The target is glyoxalase from Thalassobacter.

Target sequence: MTFIPGTILWTELMTSDPHAAAAYYNRTAGWTVEEVDMGTGPYHVARIGDTMVAGIMGMPEGMEDVEPYWLSYIGVQDVDATAAEAEAAGATIIQPPFEVQGVGRMTILKDPFGAQIAYMTPSG

Starting antibody Fv, numbered sequentially along each chain: VH: EVQLQQSGPELVKPGASVKISCKASGYDSEYYQYHWVKQSHGKSLEWVGYTFVYNGKIGYNQKFKSKATLTLDNSSRTAYMELRSLTSEDSAVYYCVRMTTYSFAFGMAYWGQGTTLTVSS VL: DIKMTQSPSSMYASLGERVTITCKASQGISNDLSWFQQKPGKSPKTLIYRTLMLLDGVPSRFSGSGSGQDYSLTISSLEYEDMGIYYCLQFEEKPLTFGAGTKLELK

The two are predicted to dock like this:
Amino acid sequence: MTFIPGTILWTELMTSDPHAAAAYYNRTAGWTVEEVDMGTGPYHVARIGDTMVAGIMGMPEGMEDVEPYWLSYIGVQDVDATAAEAEAAGATIIQPPFEVQGVGRMTILKDPFGAQIAYMTPSG
Amino acid sequence: EVQLQQSGPELVKPGASVKISCKASGYDSEYYQYHWVKQSHGKSLEWVGYTFVYNGKIGYNQKFKSKATLTLDNSSRTAYMELRSLTSEDSAVYYCVRMTTYSFAFGMAYWGQGTTLTVSS
Amino acid sequence: DIKMTQSPSSMYASLGERVTITCKASQGISNDLSWFQQKPGKSPKTLIYRTLMLLDGVPSRFSGSGSGQDYSLTISSLEYEDMGIYYCLQFEEKPLTFGAGTKLELK
Repeated sequence: MTFIPGTILWTELMTSDPHAAAAYYNRTAGWTVEEVDMGTGPYHVARIGDTMVAGIMGMPEGMEDVEPYWLSYIGVQDVDATAAEAEAAGATIIQPPFEVQGVGRMTILKDPFGAQIAYMTPSG
Repeated sequence: EVQLQQSGPELVKPGASVKISCKASGYDSEYYQYHWVKQSHGKSLEWVGYTFVYNGKIGYNQKFKSKATLTLDNSSRTAYMELRSLTSEDSAVYYCVRMTTYSFAFGMAYWGQGTTLTVSS
Repeated sequence: DIKMTQSPSSMYASLGERVTITCKASQGISNDLSWFQQKPGKSPKTLIYRTLMLLDGVPSRFSGSGSGQDYSLTISSLEYEDMGIYYCLQFEEKPLTFGAGTKLELK
């Protein structure tokens, strides 16, 4: 997959009630939400027309107490190198680099300012 | 690399209590859960319960609720399981398992080396 | 409790052979299934989580598939180091429950 390094490639909502979230964002943002099967469980893709705009993912059982959150993914050429540079620059690693088959390689950080962010290298 | 270091083997008499520790090296996250698993000789694995770093929540398999007490010390990144009123049926290898619960990493798990408990009269 | 029925209980296979191990859950588990390997005298090592996600350092000859109640682990070309016992684990619902294991022995 070609992409412009440094751009936000994806964003997703983690929530305990993805169906309610889909209805809410349909009303407030005009999103049409479709459930897809990624082979790892249900995932919801939001669209405006033919344009995919965001993901919505349910929290598993036992995670109902976790506060819902948005997570954005910045595209980079080498997520392992980016994670090391980000840590050297003051980020806290939440999840070290790992592979998501069919999607790419990712890392999840807390930046030096306390905000959550992910980086990814999309699969070719 | 994630490594979970458990406390060493225990040989104890019936009726005693034991407290097993599990300390993770490497990255720390509020999105980790520490699970405990019993492996009896010649038997399948059994889930004992878990602690959740995020909010300190503790959950038990009902079978072990009267046997085990799970605690978590966030400052030392150490999970604990206390087993009480020990009998020979409690003899097993006990594992701690750290499960990641964040986003696409949900379900990623790393096992400790195990703690062998022998209860003999 | 969700019951996990793992098949076969044991098997022999030759180097280079394709090996498939299955787990069947008593109800749907929404792909919340892991596979792990335990070698003699060692602690378990997770290979795959959420049906098909390989942990870093796990060789690409391992793959997972399935949905609903039916899940499989495949080794595309068996190597000597793959000997051991393989287990499935569901984490969709508490209590977490395990398959009884599959002992894989080299021929």

All structures and outcomes described here come from computational predictions of the interface, not from measurements.

## Variant 1

The substitutions are VH Y54H, VH S103G and VL E92Y. VH Tyr54 contacts the target's Val66 and Glu67 backbone, VH Ser103 hydrogen-bonds to its Glu12, Tyr69 and Tyr73, and VL Glu92 grazes its Glu61.

The calculation shows no preference, so the starting design stays. VH His54 keeps little contact and VH Gly103 retains only its backbone bond to target Tyr69. New backbone bonds from VL Tyr92 to target Glu61 and Gly62 may compensate.

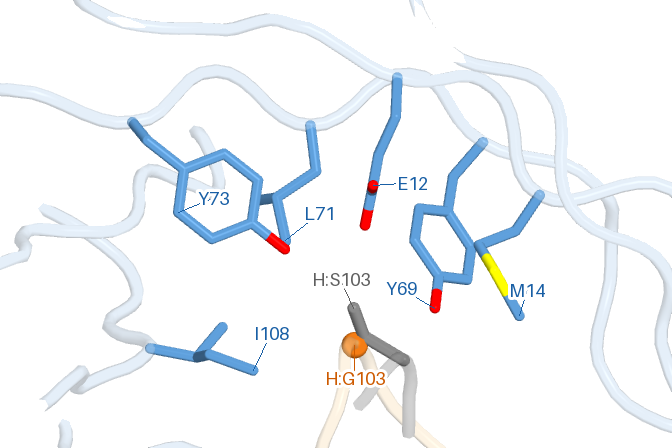
VH S103G, with the old residue in gray, the new in orange, and target residues including Glu12, Tyr69 and Tyr73 in blue. Each close-up shows one of several predicted models, with close polar atoms joined by dashes; the text goes by what most predictions agree on, which may be fewer bonds.

## Variant 2

VL R50S replaces an arginine hydrogen-bonded to the backbone of target Thr40, and VL L52F a leucine resting against target Gly39 and Thr40.

The modelled interface deteriorates. VL Ser50 makes no lasting contact, VL Phe52 meets only Gly39, and VL Asn31 loses its bond to the Gly39 backbone. The hold on this target loop probably loosens.

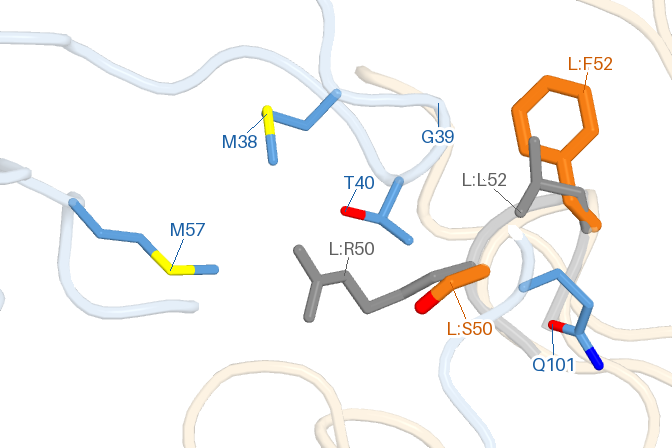
VL R50S and L52F beside target Gly39 and Thr40.

## Variant 3

Next come VH M108F and VL S30T. The methionine lies against target Phe98, while the serine brushes target Thr40 and Gly41.

By the model, binding is about as likely as before, and neither substitution is kept. Both new side chains touch the target only lightly, so their extra bulk seems to add little.

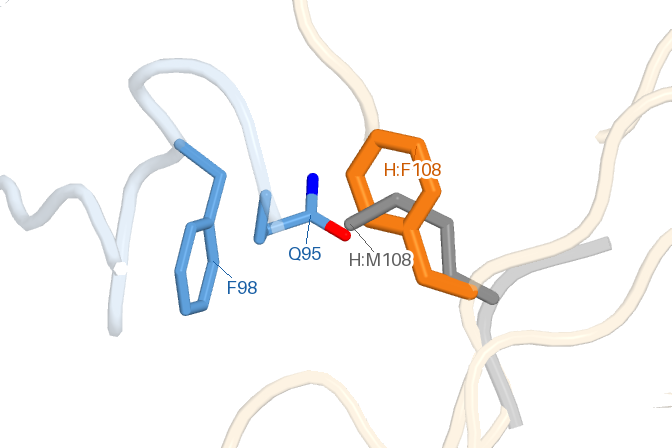
VH M108F with target Gln95 and Phe98.

## Variant 4

VH Y102D and S103Y alter neighbors in CDR-H3. Tyr102 lies among the target's Tyr69, Leu71, Ile94 and Ile108 and hydrogen-bonds to its Gln116, while Ser103 bonds to its Glu12, Tyr69 and Tyr73.

The calculation strongly disfavors the pair. No reliable binding arrangement emerges, so new contacts cannot be read. A charge on a hydrophobic patch and crowding at the serine's site are both plausible causes.

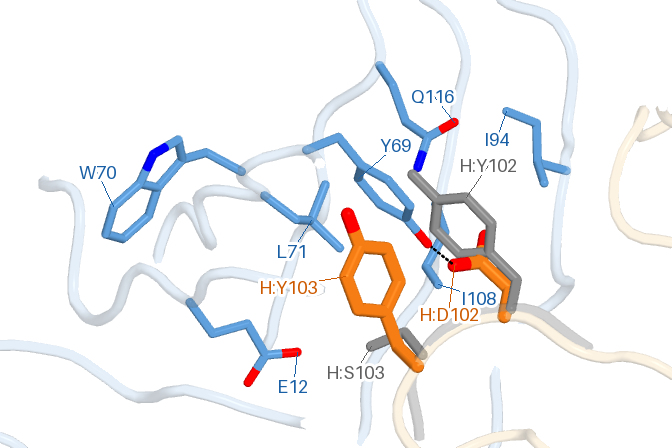
VH Y102D and S103Y among target Glu12, Tyr69, Leu71 and Ile108.

## Variant 5

VL R50E reverses the charge of the residue bonded to the target's Thr40 backbone, and VL T51S trims a threonine that skims target Gly39.

This variant is less likely to bind, by the model. VL Glu50 still touches Thr40 but cannot donate a hydrogen bond as arginine does. VL Asn31 again loses its bond to Gly39, suggesting that the arginine helps position it.

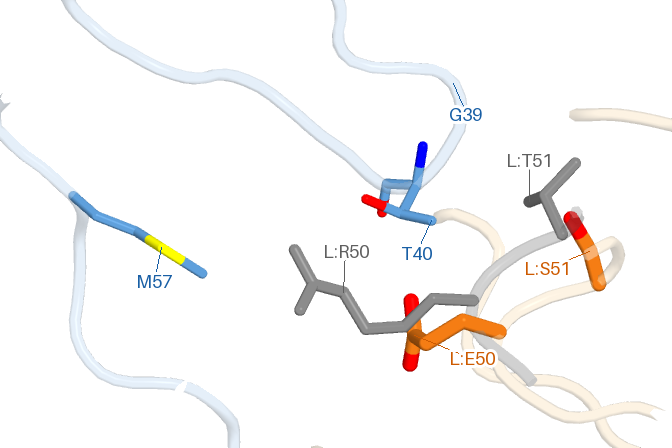
VL R50E and T51S near target Gly39, Thr40 and Met57.

## Variant 6

VH F52V shrinks a side chain lying on target Met63 and Val66, and VH A105L enlarges one set against target Gln95 and Phe98.

The modelled interface deteriorates sharply, and the antibody cannot be placed with confidence. Leucine may not fit where alanine does, or the lost ring may matter, but the two effects cannot be separated.

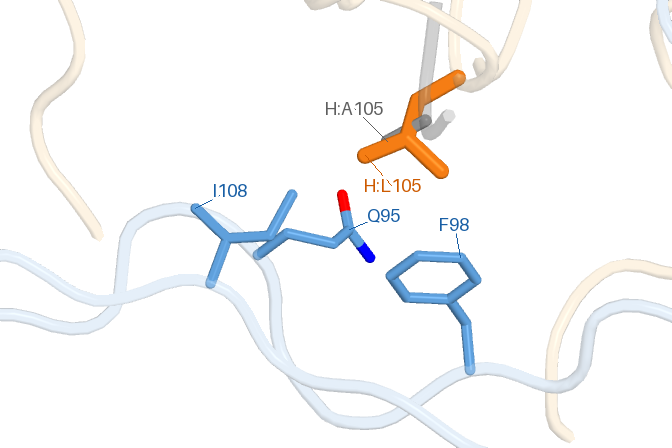
VH A105L with target Gln95, Phe98 and Ile108.

## Variant 7

VH Y54R and VL E93K introduce two positive side chains. The tyrosine contacts target Val66 and Glu67, and the glutamate sits near the similarly charged target Glu61.

The calculation rates this level with the starting design, which is retained. VH Arg54 forms a salt bridge with Glu67, and VL Lys93 another with Glu61. Surface ion pairs often gain little because water competes for them, and lost contacts with target Met63 may offset any benefit.

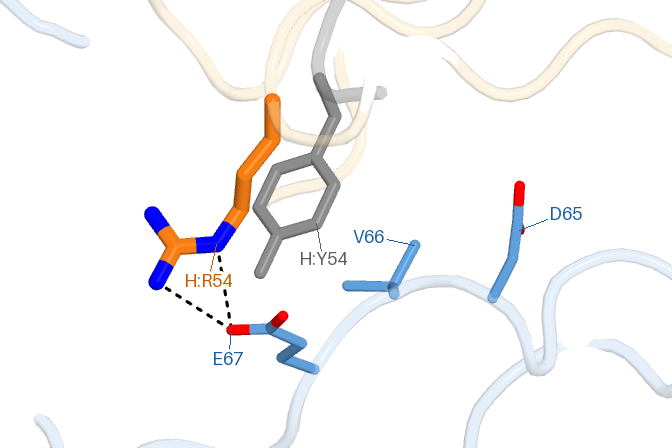
VH Y54R beside target Asp65, Val66 and Glu67.

## Variant 8

VH Y102G removes the ring lying among target Tyr69, Leu71, Ile94, Ile108 and Gln116. VL L54I changes a leucine in faint contact with target Glu99 and Gln101.

Predicted binding is essentially unchanged, and the variant is set aside. VH Gly102 keeps only glancing contacts, and VL Ile54 has no stable ones. New contacts from VH Ser29 and Asn55 may compensate, but the tyrosine appears less essential than its many neighbors suggest.

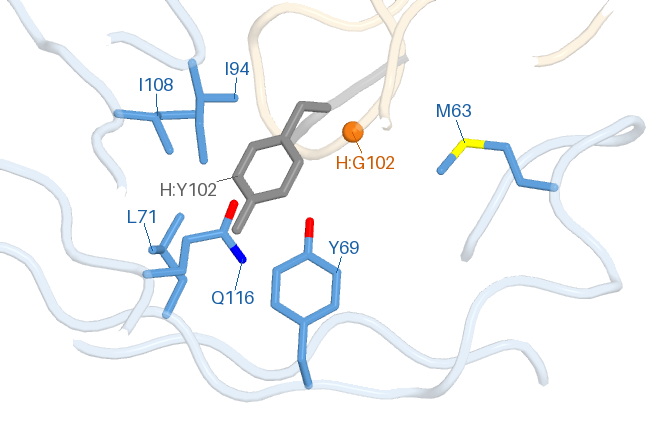
VH Y102G with target Tyr69, Leu71, Ile94, Ile108 and Gln116.

## Variant 9

VH Y102M and S103K replace that same tyrosine and the serine bonded to target Glu12, Tyr69 and Tyr73.

The pair is disfavored by the calculation. VH Met102 preserves part of the hydrophobic contact, while VH Lys103 forms a salt bridge with target Glu12 and reaches its Met14, Tyr43 and Met57. Burying a long, charged side chain may cost more than the bridge returns.

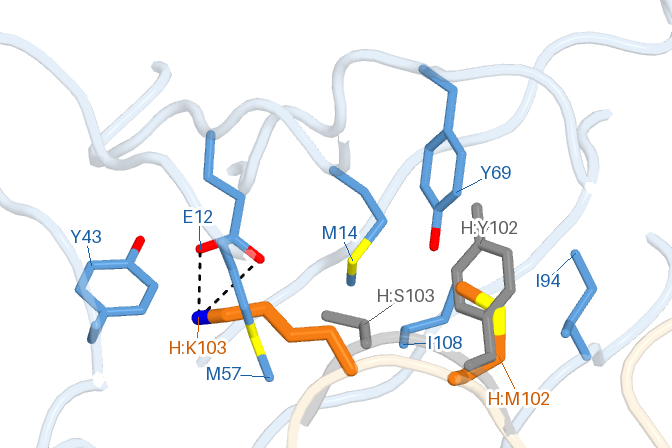
VH Y102M and S103K among target Glu12, Met14, Tyr43 and Tyr69.

## Variant 10

VH T101D changes a threonine resting on target Met63, and VH S103H puts a ring in place of the serine bonded to target Glu12, Tyr69 and Tyr73.

The model finds binding less likely. VH Asp101 meets the nonpolar target Pro60 and Met63, and VH His103 bonds to Glu12 and Tyr69, but VH Phe104 loses contact with Tyr73. A poorly placed charge or crowding could be responsible.

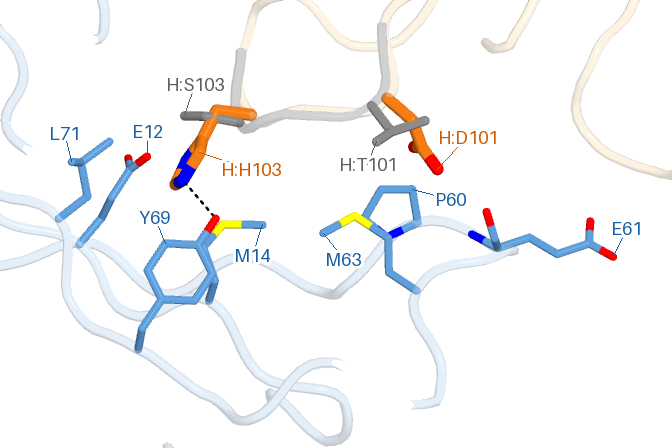
VH T101D and S103H with target Glu12, Pro60, Met63 and Tyr69.

## Variant 11

VL N31F and R50N replace the residues that hydrogen-bond to the target backbone at Gly39 and Thr40, respectively.

The modelled interface deteriorates, leaving the starting sequence as the best design so far. Both new side chains lie against the loop, but neither bonds to it. Contact alone seems a poor replacement for polar pairing with this backbone.

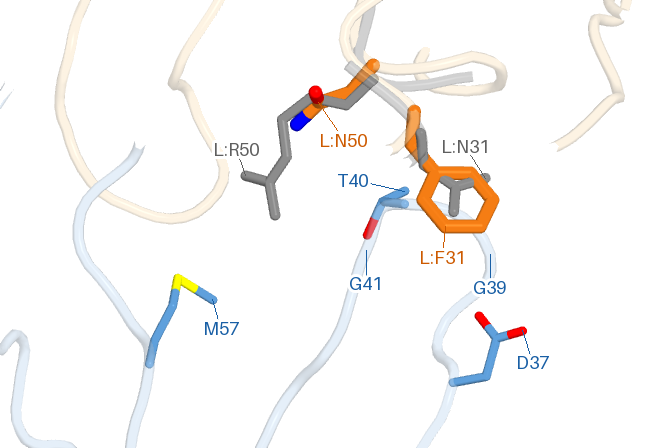
VL N31F and R50N along target Gly39, Thr40 and Gly41.

## Variant 12

VH Y54R returns, now with VL L52I and M53Q. The tyrosine contacts target Val66 and Glu67, the leucine target Gly39 and Thr40, and the methionine target Thr40 and Val100.

The calculation favors this variant, and all three substitutions carry forward. VL Ile52 and Gln53 preserve the old contacts and both reach target Gln101, with Gln53 bonding to its backbone. VH Arg54 only grazes Glu67 and brought no net gain in variant 7, so the VL pair is the likelier cause, though it is not tested alone.

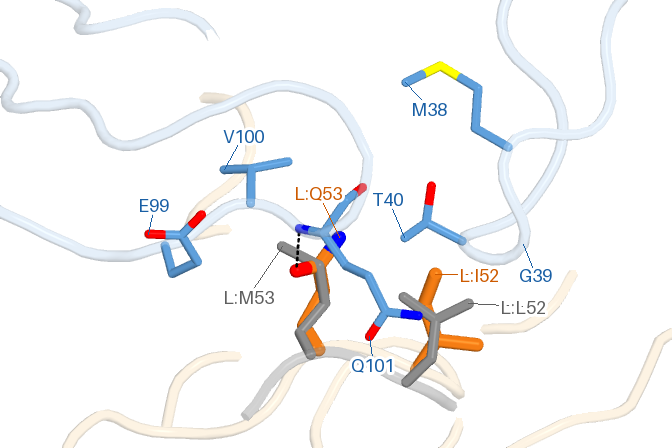
VL L52I and M53Q with target Gly39, Thr40, Val100 and Gln101.

## Variant 13

VH Y102G is combined with VL D56Y and F91E. The tyrosine covers the patch around target Tyr69 and Ile108, the aspartate forms a salt bridge with target Arg105, and the phenylalanine brushes target Pro60.

By the model, this is far less likely to bind than the best design so far. VL Tyr56 has no persistent contact, while VH Gly102 and VL Glu91 make only faint ones. Since variant 8 tolerates the glycine, the lost bridge or the new charge may be to blame, perhaps compounded by the missing ring.

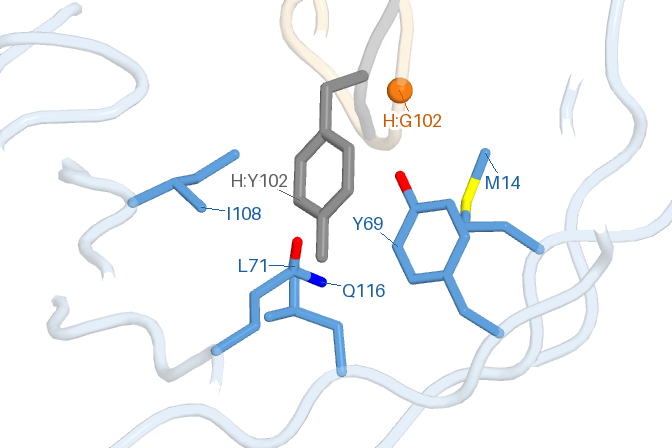
VH Y102G beside target Met14, Tyr69, Leu71 and Ile108.

## Variant 14

VH E30K reverses a charge paired with target Lys110. VL Y49P replaces a framework tyrosine lightly touching target Phe98 and Glu99, and VL F91P the phenylalanine near target Pro60.

The calculation heavily disfavors the combination and yields no trustworthy complex. Repulsion between the lysines is possible, as is distortion of VL by two prolines.

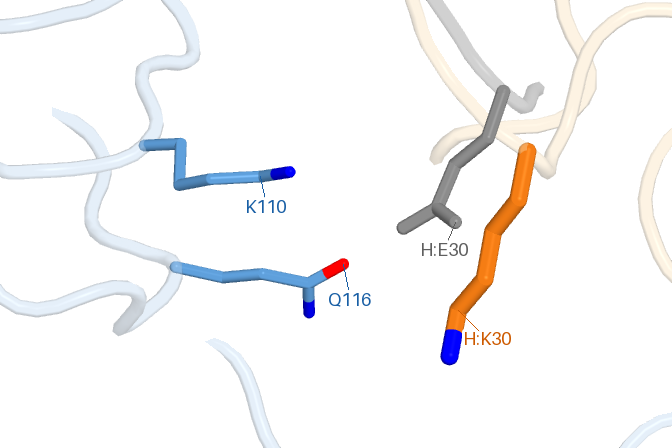
VH E30K with target Lys110 and Gln116.

## Variant 15

VH I58T changes a residue with no stable target contact. VH F104W enlarges a ring surrounded by target Glu12, Tyr43, Met57, Tyr73, Phe98, Val100 and Met106.

The modelled interface improves, and both substitutions are kept. VH Trp104 retains most of the pocket contacts, reaches target Met38 and hydrogen-bonds to Glu12, which VH Ser103 releases. VH Thr58 still makes no lasting contact, so the gain probably comes from tryptophan's combination of a broad nonpolar face and an NH donor.

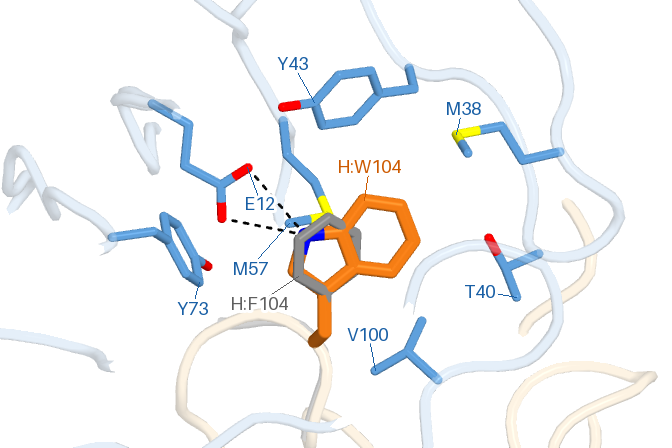
VH F104W among target Glu12, Met38, Tyr43, Met57 and Val100.

## Variant 16

VH K57N removes a lysine paired with target Glu64, and VH T100Q lengthens a residue that only skims target Met63 and Gln95.

The model judges binding more likely, and both substitutions are adopted. VH Asn57 merely brushes target Asp65, whereas VH Gln100 hydrogen-bonds to target Gln95 and the Ile94 backbone. These bonds plausibly outweigh the loss of the salt bridge and of the hydrogen bonds from VH Tyr102 and VL Arg50.

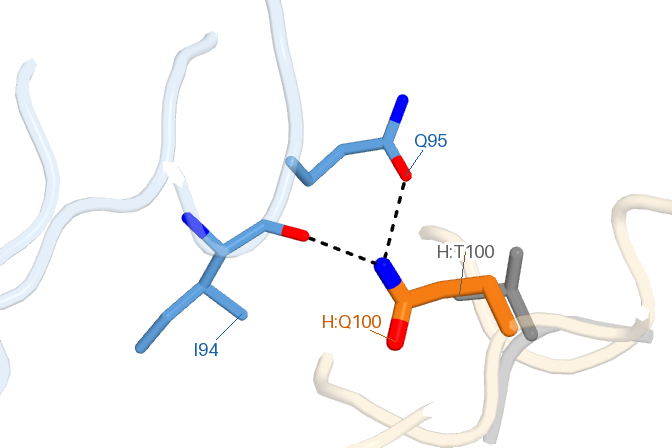
VH T100Q beside target Ile94 and Gln95.

## What the predictions favor

Variant 16 is the best design overall, strongly favored over the start by the calculation. It carries VH Y54R, K57N, I58T, T100Q and F104W, with VL L52I and M53Q.

Final sequence: VH: EVQLQQSGPELVKPGASVKISCKASGYDSEYYQYHWVKQSHGKSLEWVGYTFVRNGNTGYNQKFKSKATLTLDNSSRTAYMELRSLTSEDSAVYYCVRMQTYSWAFGMAYWGQGTTLTVSS VL: DIKMTQSPSSMYASLGERVTITCKASQGISNDLSWFQQKPGKSPKTLIYRTIQLLDGVPSRFSGSGSGQDYSLTISSLEYEDMGIYYCLQFEEKPLTFGAGTKLELK

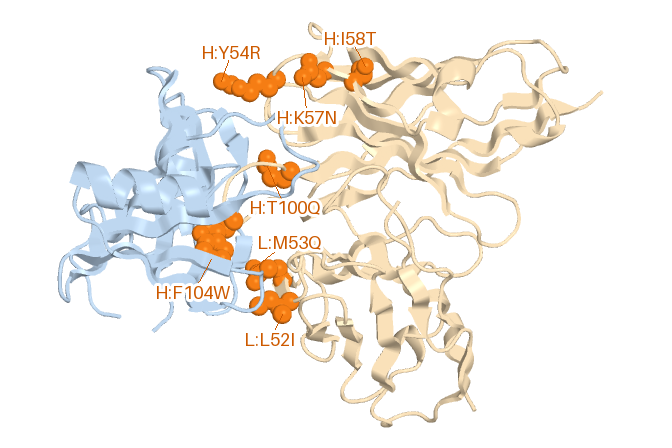
The final complex, with the target pale blue, the binder pale orange and side chains that differ from the start as orange spheres.

Every variant combines substitutions, so preferences at single positions are inferences. CDR-H3 forms the center of the modelled interface. The predictions favor a large aromatic at VH 104, particularly tryptophan, which fills the target's hydrophobic pocket and bonds to its Glu12. They also favor a small residue at VH 103 and a glutamine at VH 100 that reaches target Ile94 and Gln95. VH Tyr102 covers a hydrophobic patch, although glycine is tolerated there in one setting.

In VL, the predictions favor keeping Asn31 and Arg50 against the target loop from Gly39 to Gly41, with Ile52 and Gln53 extending to target Gln101. Every variant replacing VL Arg50 is disfavored and also loses the Asn31 hydrogen bond, which may matter more than the arginine's own.

The calculations argue against bulk at VH 103 and, less certainly, against enlarging VH Ala105, shrinking VH Phe52, reversing VH Glu30, adding prolines at VL 49 and 91, or placing acidic groups on nonpolar patches. New salt bridges bring no dependable predicted gain. What the model favors for this target is a well-filled hydrophobic pocket flanked by hydrogen bonds to the target's backbone.